A reactive cysteine, the one that glutaredoxins use for thiol-disulfide exchange, lies within the site addressed here. The target is a bacterial glutaredoxin, and the binder is an antibody Fv. Every structure is computed, and each change in binding reflects how a model rates the variant's predicted interface, with nothing measured.

Target sequence: MAEVIIYRTQYCPYCDMAKRLFREMEVPFEEIDITHDPEARAELIQRTGGKRTVPQIFINGTSVGGFTDVQALRRSGELDTMLATQ

Starting heavy and light chains: VH: EVQLVESGGGLVQPGGSLRLSCAASGFTLSDYTIHWVRQAPGKGLEWVAYIEPDVSHTYYADSVKGRFTISADTSKNTAYLQMNSLRAEDTAVYYCARQIKSDPGTYLLDRGLDYWGQGTLVTVSS VL: DIQMTQSPSSLSASVGDRVTITCRASQSISDELAWYQQKPGKAPKLLIYSASSLQSGVPSRFSGSRSGTDFTLTISSLQPEDFATYYCQQSYDGKLTFGQGTKVEIK

Computed backbone of the complex, before any changes:
């Protein structure tokens, strides 16, 4: 199973859209709520090479970006390929 | 050109009500978090409230919770601040401001305010 | 609640001086701090966001840095147009809290 991780805050519409996208594809995902977690926020910044935005989505450890990036990968068919690969 | 224009300020008695408007141009209001920030004469800045119009999420400073309501009308590209049960300590210039945005399909963690209106004066006095 | 303590409350400096303004958070706020300039009778103007990111159109003599819970705004060479009051602002806890302000007077 592909590992999908979504870094998010509370009250994040694009985060909710990303979750909905993966639910519609029947792909399990883990959420990391960073709202009150300074260590998780630092981890996000480090893993993305300096991004300070949410959502930040990782598939099998690879940073794929935010909601619109994942949506583009879905439209191209590349998202299905990434999710099938371990 | 990004602009925010506040209106609706004026003189009102304690216990009265007033509605402020924040007309946005040069951007789509529903794409951004919109804030109200106030400044009492000769004093510093005090955050009042924000709205995320696309999800109708609102959040208020403790000093105004229960008395003020922030709202937006996306068809008019305008945000509002309904102020009820006004008190003397609510006397201030009220600014509306837009929260900074970053990459498409994301929200910046920092809630810095990149564009501000000119402000509208609210005076609460008997 | 998170408090932001700004220092000094005012300062006087000459054109060309390096000016440093400090803002201390009462707890960790990560990099979620912005700096503003406000001239008399005008709305505030964003200078720095995310502790150290320079806003578009802001002169490069302005810079921001962080050490733990201490945040610093630096003006490397003060210009006559930099006479203003400066505010820091945190947004970490979902509320926005401003520092008390620092008035910079040009001599």
């Amino acid at each position: 199973m592909a590992e999908v991780i979504i870094y998010r805050t509370q009250y994040c519409p694009y985060c909710d859209m990303a979750k909905r996208l993966f639910r519609e594809m029947e792909v399990p995902f883990e959420e990391i709520d960073i709202t009150h977690d300074p260590e998780a926020r630092a981890e996000l910044i480090q893993r993305t090479g300096g991004k300070r935005t949410v959502p930040q989505i990782f598939i099998n450890g690879t940073s794929v970006g935010g909601f619109t990036d994942v949506q583009a990968l879905r439209r191209s068919g590349e998202l299905d390929t990434m999710l099938a690969t371990q | 050109e990004v602009q925010l224009v506040e209106s609706g300020g004026g003189l009102v008695q304690p216990g009265g009500s007033l509605r402020l408007s924040c007309a946005a141009s040069g951007f789509t209001l529903s794409d951004y978090t919109i804030h109200w920030v106030r400044q009492a004469p000769g004093k510093g800045l005090e955050w009042v409230a924000y709205i995320e119009p696309d999800v109708s999420h609102t959040y208020y400073a403790d000093s105004v919770k229960g008395r003020f309501t922030i709202s937006a009308d996306t068809s008019k590209n305008t945000a509002y601040l309904q102020m009820n049960s006004l008190r003397a300590e609510d006397t201030a210039v009220y600014y509306c401001a837009r929260q900074i945005k970053s990459d498409p399909g994301t929200y910046l963690l920092d809630r810095g305010l990149d564009y501000w209106g000119q402000g509208t004066l609210v005076t609460v006095s008997s | 609640d998170i408090q932001m303590t700004q220092s000094p409350s005012s300062l006087s400096a000459s054109v060309g001086d390096r000016v440093t303004i400090t803002c201390r958070a009462s707890q960790s706020i990560s990099d979620e701090l912005a700096w503003y300039q406000q001239k008399p009778g005008k709305a505030p103007k964003l200078l720095i966001y995310s502790a150290s990111s320079l806003q578009s159109g802001v002169p490069s003599r302005f810079s921001g840095s962080r050490s733990g819970t201490d945040f610093t705004l630096t003006i490397s060479s003060l210009q006559p147009e930099d006479f203003a009051t400066y505010y820091c602002q945190q947004s970490y806890d979902g509320k926005l809290t401003f520092g008390q302000g620092t008035k910079v007077e040009i001599k």

Numbering runs sequentially along each chain, without an antibody numbering scheme. Binder residues are marked heavy-chain or light-chain, and all others belong to the target.

In the starting model, CDR-H3 lays heavy-chain Tyr107 against Cys12, Pro13 and Tyr14, and forms backbone hydrogen bonds with Arg52, Val54 and Phe67. CDR-H2 touches Tyr11 and Pro13, while acidic side chains on the binder pair with Arg41, Lys51 and Arg52. Each round modifies the best design so far, called the incumbent, and is compared with it.

Q: Round 1 makes light-chain E32Q in CDR-L1. How does it fare?

A: It ranks far worse, and the starting design remains the incumbent. Light-chain Glu32 forms a salt bridge with Arg41 on a target helix, whereas the variant cannot be placed with confidence. Glutamine has nearly the same shape but no charge, which suggests that the charge is what matters.

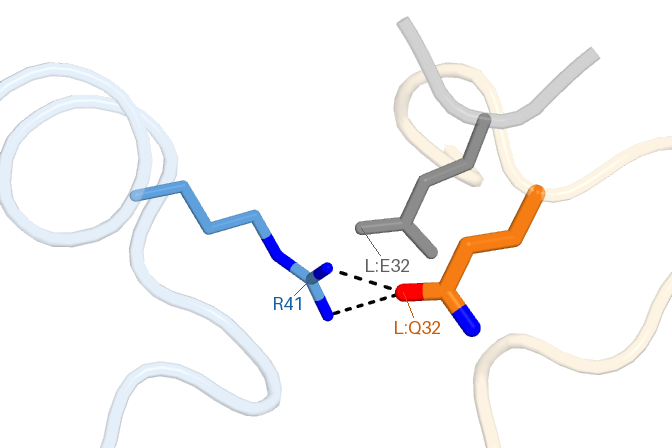
Light-chain E32Q is shown beside target Arg41, with the old side chain gray, the new one orange and the target blue. These views use one predicted model apiece and draw its polar contacts as dashes; some don't hold up in repeat predictions, and the text doesn't count them.

Q: What happens with heavy-chain E52I in CDR-H2 and light-chain S30D in CDR-L1, in round 2?

A: Predicted affinity is lower, and neither is kept. Heavy-chain Glu52 only grazes Tyr11 and Pro13, as light-chain Ser30 does Arg41. The variant has no reliable modelled position, and these faint contacts do not explain the loss.

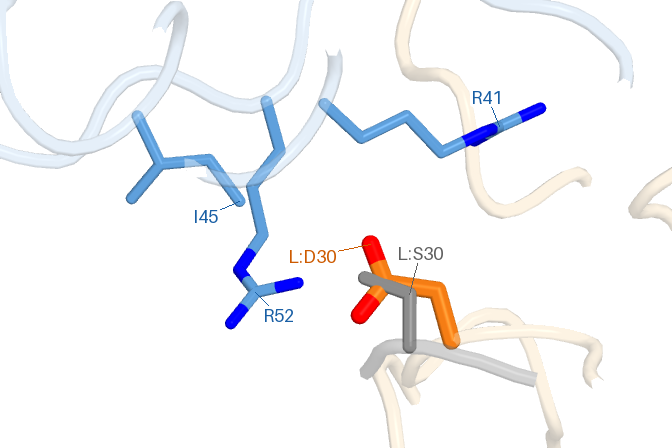
Light-chain S30D is shown with target Arg41, Ile45 and Arg52.

Q: Round 3 combines heavy-chain V55Y in CDR-H2 with heavy-chain Y107I in CDR-H3. What follows?

A: The pair is predicted to improve binding and gives a new incumbent. Heavy-chain Ile107 retains the tyrosine's contacts with Cys12, Pro13 and Tyr14 and its backbone bond to Val54, and adds packing against Val54. A branched hydrocarbon plausibly suits this nonpolar patch. Heavy-chain Tyr55 gives up the valine's contact with Pro13 and finds no lasting partner.

The binder also shifts. Tyr11 now meets heavy-chain residues 52 to 54 instead of heavy-chain His57, while the salt bridge to Lys51 and a hydrogen bond to Thr68 disappear. This round alone cannot assign the gain to either substitution.

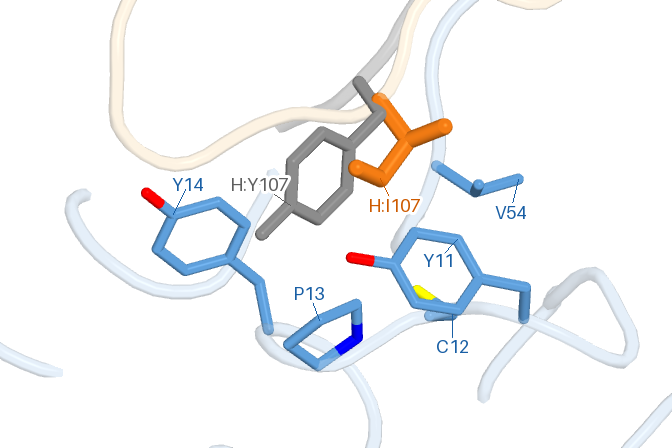
Heavy-chain Y107I is shown among target Tyr11, Cys12, Pro13, Tyr14 and Val54.

Q: How do heavy-chain P53L in CDR-H2 and light-chain Y92W in CDR-L3 perform in round 4?

A: The calculation strongly disfavors them, so the incumbent stands. Beforehand, heavy-chain Pro53 rests on Tyr11, and light-chain Tyr92 lies against Pro38, Arg41 and Ile45, with hydrogen bonds to Arg41 and Ala42. No dependable complex emerges afterward. Losing proline's rigidity or replacing the phenol with a larger indole could be responsible.

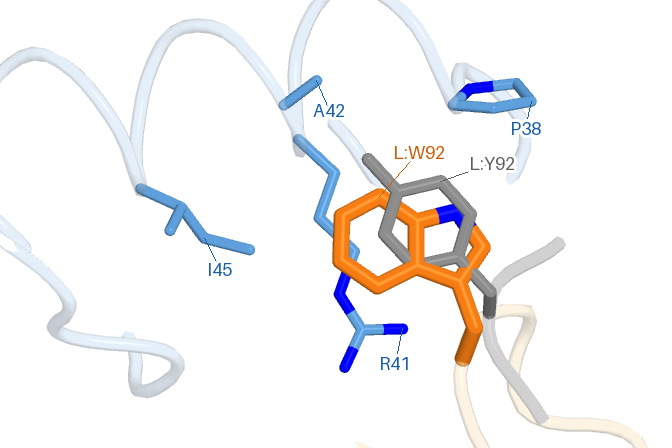
Light-chain Y92W is shown with target Pro38, Arg41, Ala42 and Ile45.

Q: Round 5 brings heavy-chain L108N in CDR-H3 and light-chain D93T in CDR-L3. Where does it rank?

A: It ranks better, and both substitutions are carried forward. Heavy-chain Leu108 merely brushes Arg52 and Thr53, whereas asparagine settles against Thr53. Light-chain Asp93 skims Thr35, His36 and Pro38, whereas threonine packs against His36. Compact, uncharged polar groups may suit these polar loop residues.

The binder moves again, restoring the salt bridge between heavy-chain Asp103 and Lys51. Heavy-chain His57 reaches Pro13, and heavy-chain Tyr59 takes over Tyr11 from heavy-chain residues 52 to 54. Either substitution, or both, could lie behind the gain.

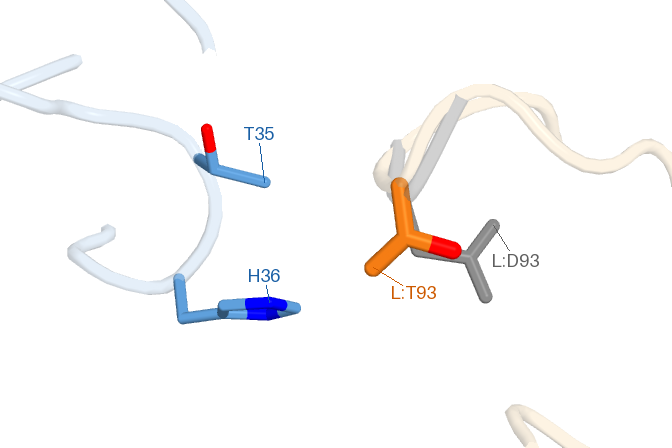
Light-chain D93T is shown near target Thr35 and His36, with the earlier binder superimposed on the new pose.

Q: What do heavy-chain T106A in CDR-H3 and light-chain D31E in CDR-L1 do in round 6?

A: They are predicted to impair binding and are dropped. Heavy-chain Thr106 touches Thr53, Val54 and Pro55, but alanine reaches only Thr53. Nearby, heavy-chain Gly105 loses its backbone bond to Phe67 and heavy-chain Ile107 its packing against Val54, though light-chain Tyr92 gains Pro38. Because light-chain Glu31 preserves the salt bridge to Arg52, the alanine is the likelier cause, but it is not tested alone.

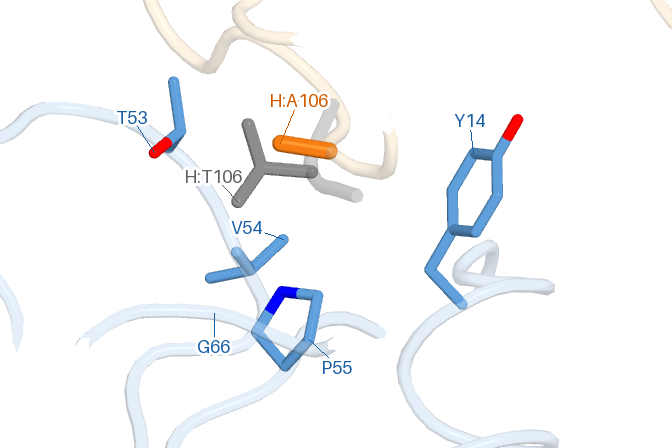
Heavy-chain T106A is shown with target Tyr14, Thr53, Val54, Pro55 and Gly66.

Q: Round 7 makes light-chain E32L. What is the effect?

A: The substitution is predicted to be deleterious, and glutamate stays. Leucine cannot form the salt bridge and makes only glancing contact with Arg41 and Arg52. Light-chain Tyr92 also loses its backbone bond to Arg41, and new heavy-chain contacts with Thr9 and Tyr14 do not compensate. Together with round 1, this points to a need for negative charge opposite Arg41.

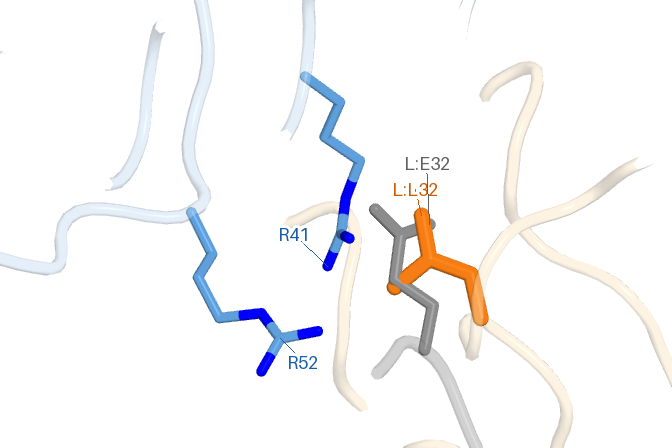
Light-chain E32L is shown beside target Arg41 and Arg52.

Q: In round 8, what comes of heavy-chain H57K in CDR-H2 and heavy-chain L109V in CDR-H3?

A: Predicted affinity is much lower, leaving the incumbent in place. There, heavy-chain His57 leans on Pro13, while heavy-chain Leu109 contacts Arg52 and Val54 and bonds to the Arg52 backbone. The variant's placement is uncertain. Valine may be too short to fill the leucine's space, or lysine may be a poor substitute for a ring against proline.

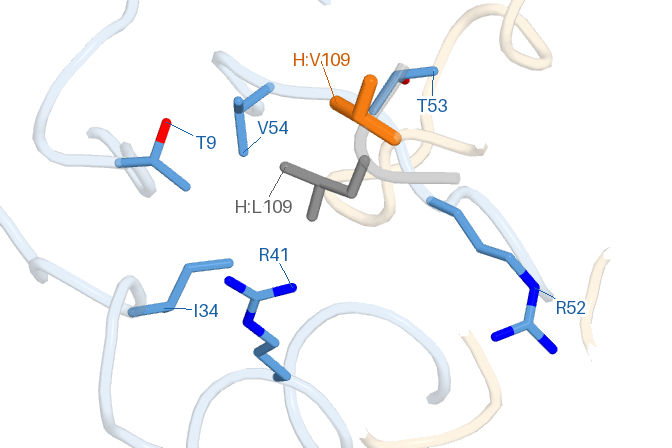
Heavy-chain L109V is overlaid on the earlier pose, near target Thr9, Ile34, Arg52 and Val54.

Q: Round 9 changes two CDR-H3 neighbors, with heavy-chain I107Y and N108K. How do they compare?

A: The variant ranks far worse and is set aside. Heavy-chain Tyr107 keeps the backbone bond to Val54 but trades packing against that residue for Pro13. Heavy-chain Lys108 still touches Thr53, heavy-chain Thr106 loses Pro55, and heavy-chain Leu109 gains Arg41. A poorer fit at Val54, or a positive charge brought near Lys51 and Arg52, might account for the drop.

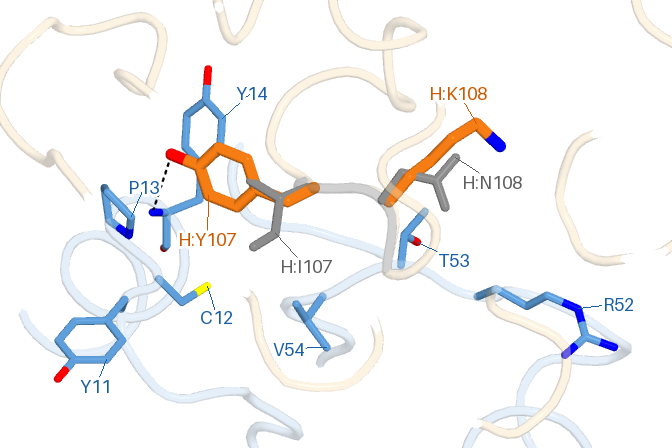
Heavy-chain I107Y and N108K are shown with target Tyr11 through Tyr14 and Arg52 through Val54.

Q: What is the result of heavy-chain L109M with light-chain S30K in round 10?

A: The pair is predicted to impair binding severely, and neither is retained. Methionine keeps the leucine's contacts and adds Thr9 and Ile34. Light-chain Lys30 meets Pro38, where serine only skirts Ile45 and Arg52. The contacts do not explain this result, although a lysine near the target's arginines or methionine's greater flexibility could carry a cost.

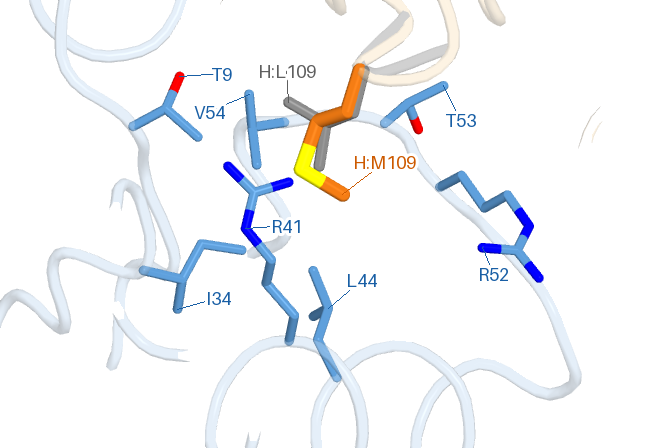
Heavy-chain L109M is shown among target Thr9, Ile34, Arg41, Leu44, Arg52 and Val54.

Q: Round 11 pairs light-chain S30I with light-chain T93R. How is it judged?

A: It is disfavored by the calculation, and the incumbent holds. Light-chain Ile30 gains packing against Pro38 and Arg41, and light-chain Arg93 adds a hydrogen bond to the existing His36 contact. Heavy-chain Leu109 picks up Thr9, but light-chain Tyr92 loses its backbone bond to Arg41. That loss, or extra positive charge facing a basic site, may outweigh the additions.

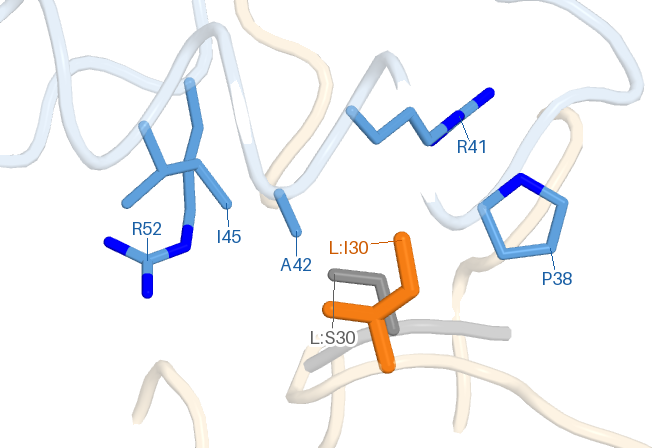
Light-chain S30I is shown with target Pro38, Arg41, Ala42, Ile45 and Arg52.

Q: In round 12, heavy-chain Y55V returns a CDR-H2 position to its starting residue. What happens?

A: Predicted affinity is higher, and this becomes the incumbent. Where tyrosine has no consistent contact, valine nestles against Pro13 and Tyr14. Heavy-chain Asp54 gains a hydrogen bond to Tyr14, and heavy-chain Leu109 reaches Thr9. The smaller side chain probably lets the loop approach this helix. It also hints that heavy-chain Y107I is the useful half of round 3.

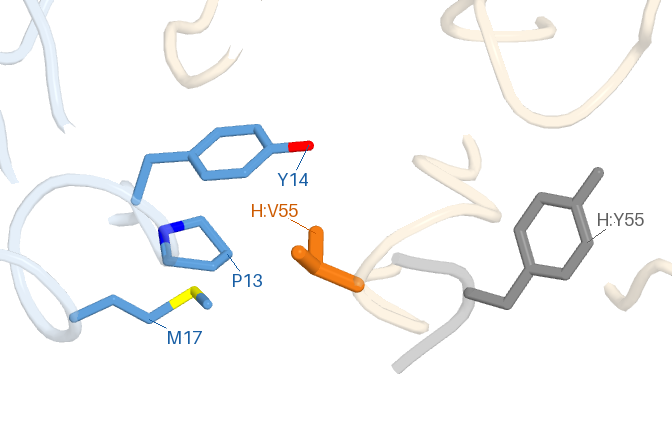
Heavy-chain Y55V is shown by target Pro13, Tyr14 and Met17, with the earlier binder superimposed on the new pose.

Q: Round 13 makes heavy-chain I107H. How does it fare?

A: It is predicted to be strongly deleterious, so isoleucine stays. Heavy-chain Ile107 sits against Cys12, Tyr14 and Val54 and bonds to the Val54 backbone. With histidine, the model finds no convincing arrangement. A polar ring appears ill suited to this largely nonpolar spot.

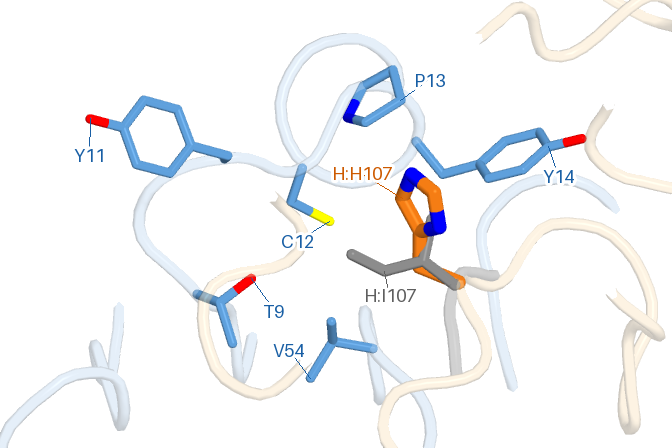
Heavy-chain I107H is shown among target Thr9, Tyr11, Cys12, Pro13, Tyr14 and Val54.

Q: What does heavy-chain V55L do in round 14?

A: It ranks worse, and valine is kept. Leucine fails to hold the contacts with Pro13 and Tyr14, and heavy-chain Asp54 loses its hydrogen bond to Tyr14. Other binder residues gain contacts with Pro13 and His36 without making up the difference. Since both leucine and tyrosine trail valine, small size seems to matter here.

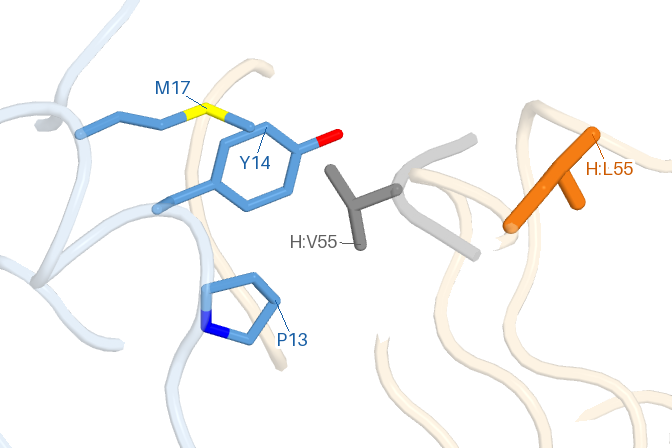
Heavy-chain V55L is shown beside target Pro13, Tyr14 and Met17.

Q: Round 15 joins heavy-chain Y50Q in CDR-H2 to heavy-chain I107H. What is the outcome?

A: Predicted affinity is lower, and the incumbent is unchanged. Heavy-chain position 50 has no stable target contact with either side chain. Heavy-chain His107 keeps the backbone bond to Val54 but none of the isoleucine's packing, again suggesting a poor fit. CDR-H2 contacts rearrange, heavy-chain Thr106 loses Pro55, and light-chain Ser50 loses Arg52. Why the penalty is milder than in round 13 is unclear from the contacts.

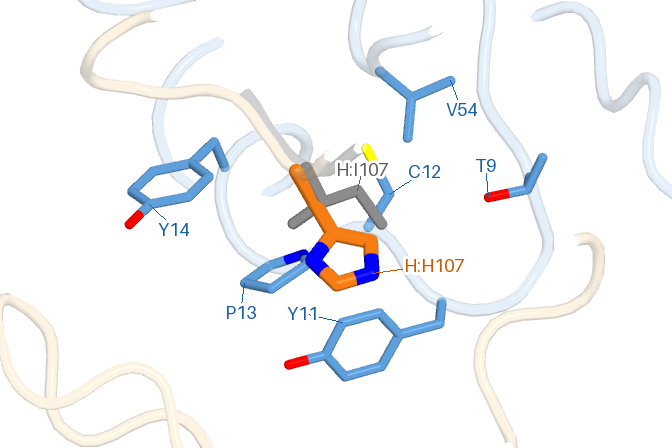
Heavy-chain I107H is shown with target Thr9, Tyr11 through Tyr14, and Val54.

Q: How does heavy-chain I107H perform alongside light-chain S30D in round 16?

A: The calculation heavily disfavors the pair, and both are discarded. In the incumbent, light-chain Ser30 hardly reaches Arg41, while heavy-chain Ile107 is well seated against Cys12, Tyr14 and Val54. The variant yields no trustworthy complex. Histidine alone has a similar effect in round 13, so the aspartate's contribution cannot be read.

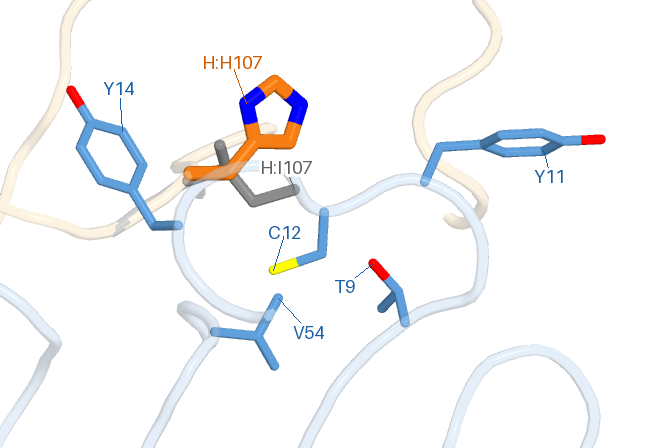
Heavy-chain I107H is shown near target Thr9, Tyr11, Cys12, Tyr14 and Val54.

Q: Round 17 makes heavy-chain T106I. Where does it rank?

A: It ranks far worse, and threonine remains. Heavy-chain Thr106 fits against Thr53, Val54 and Pro55, but the isoleucine variant cannot be positioned reliably. Isoleucine keeps the branching while adding bulk and removing the hydroxyl. Alanine in round 6 also lacks that group, so threonine's size, its polarity or both may be needed.

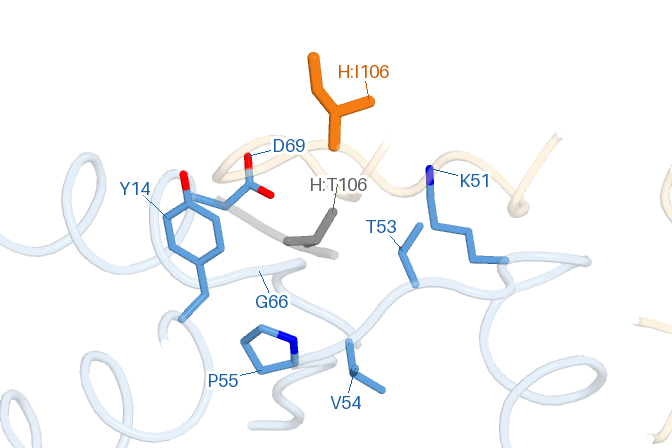
Heavy-chain T106I is overlaid on the earlier pose, near target Tyr14, Thr53, Val54, Pro55 and Gly66.

Q: What follows from heavy-chain G105Q and L109I, both in CDR-H3, in round 18?

A: They are predicted to impair binding greatly, and the incumbent is retained. Heavy-chain Gly105 bonds backbone to backbone with Phe67, and heavy-chain Leu109 does so with Arg52 while touching Thr9, Arg52 and Val54. The variant's binding mode is unresolved. A side chain in place of glycine, or branching closer to the backbone in place of leucine, could disturb those bonds.

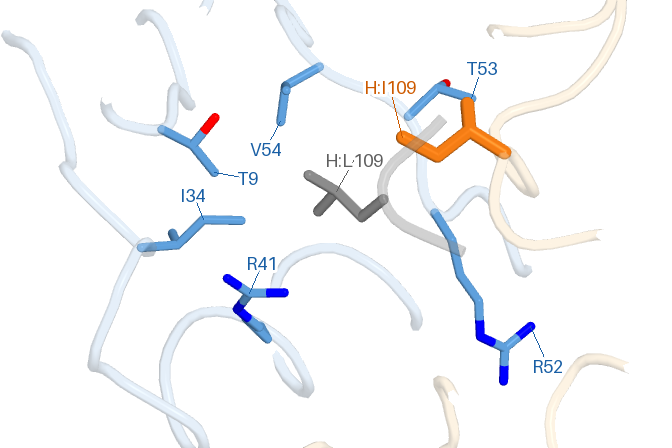
Heavy-chain L109I is overlaid on the earlier pose, near target Thr9, Ile34, Arg52 and Val54.

The best design overall is the incumbent from round 12. It ranks far better than the start, has a confidently predicted interface, and carries heavy-chain Y107I, heavy-chain L108N and light-chain D93T.

Final sequences: VH: EVQLVESGGGLVQPGGSLRLSCAASGFTLSDYTIHWVRQAPGKGLEWVAYIEPDVSHTYYADSVKGRFTISADTSKNTAYLQMNSLRAEDTAVYYCARQIKSDPGTINLDRGLDYWGQGTLVTVSS VL: DIQMTQSPSSLSASVGDRVTITCRASQSISDELAWYQQKPGKAPKLLIYSASSLQSGVPSRFSGSRSGTDFTLTISSLQPEDFATYYCQQSYTGKLTFGQGTKVEIK

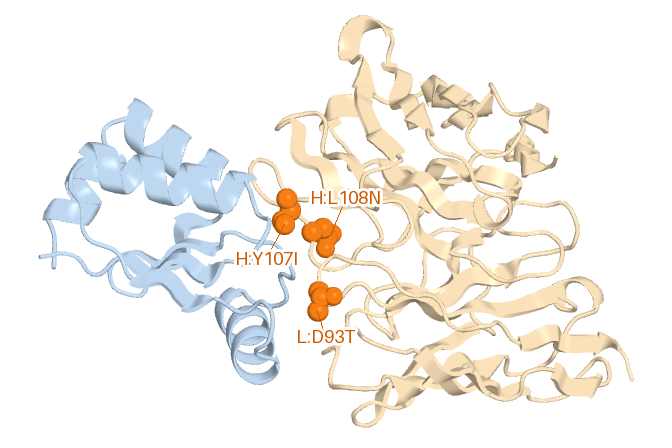
The final complex shows the target in pale blue and the binder in pale orange, with side chains that differ from the start as orange spheres.

Against this target, the predictions favor a CDR-H3 whose backbone bonds to Phe67, Val54 and Arg52 through heavy-chain positions 105, 107 and 109. The preferred residues are heavy-chain Gly105, a small polar heavy-chain Thr106, an aliphatic heavy-chain Ile107 over Cys12 and Val54, a neutral heavy-chain Asn108 at Thr53, and a nonpolar heavy-chain Leu109. Single substitutions support the threonine and isoleucine, while the other preferences rest on paired changes.

Around that core, the predictions favor acids facing the target's basic residues: light-chain Glu32 at Arg41 most clearly, along with light-chain Asp31 at Arg52 and heavy-chain Asp103 at Lys51. A small hydrophobic heavy-chain Val55 suits Pro13 and Tyr14, and light-chain Tyr92 covers His36 and Arg41.

The calculations argue against neutralizing light-chain position 32, enlarging heavy-chain positions 55 or 106, or placing histidine at heavy-chain position 107. Every variant that adds lysine or arginine, or replaces heavy-chain Leu109, also ranks worse, though always in company with another substitution. Well-matched shape and charge appear to matter more to predicted affinity than extra contacts do.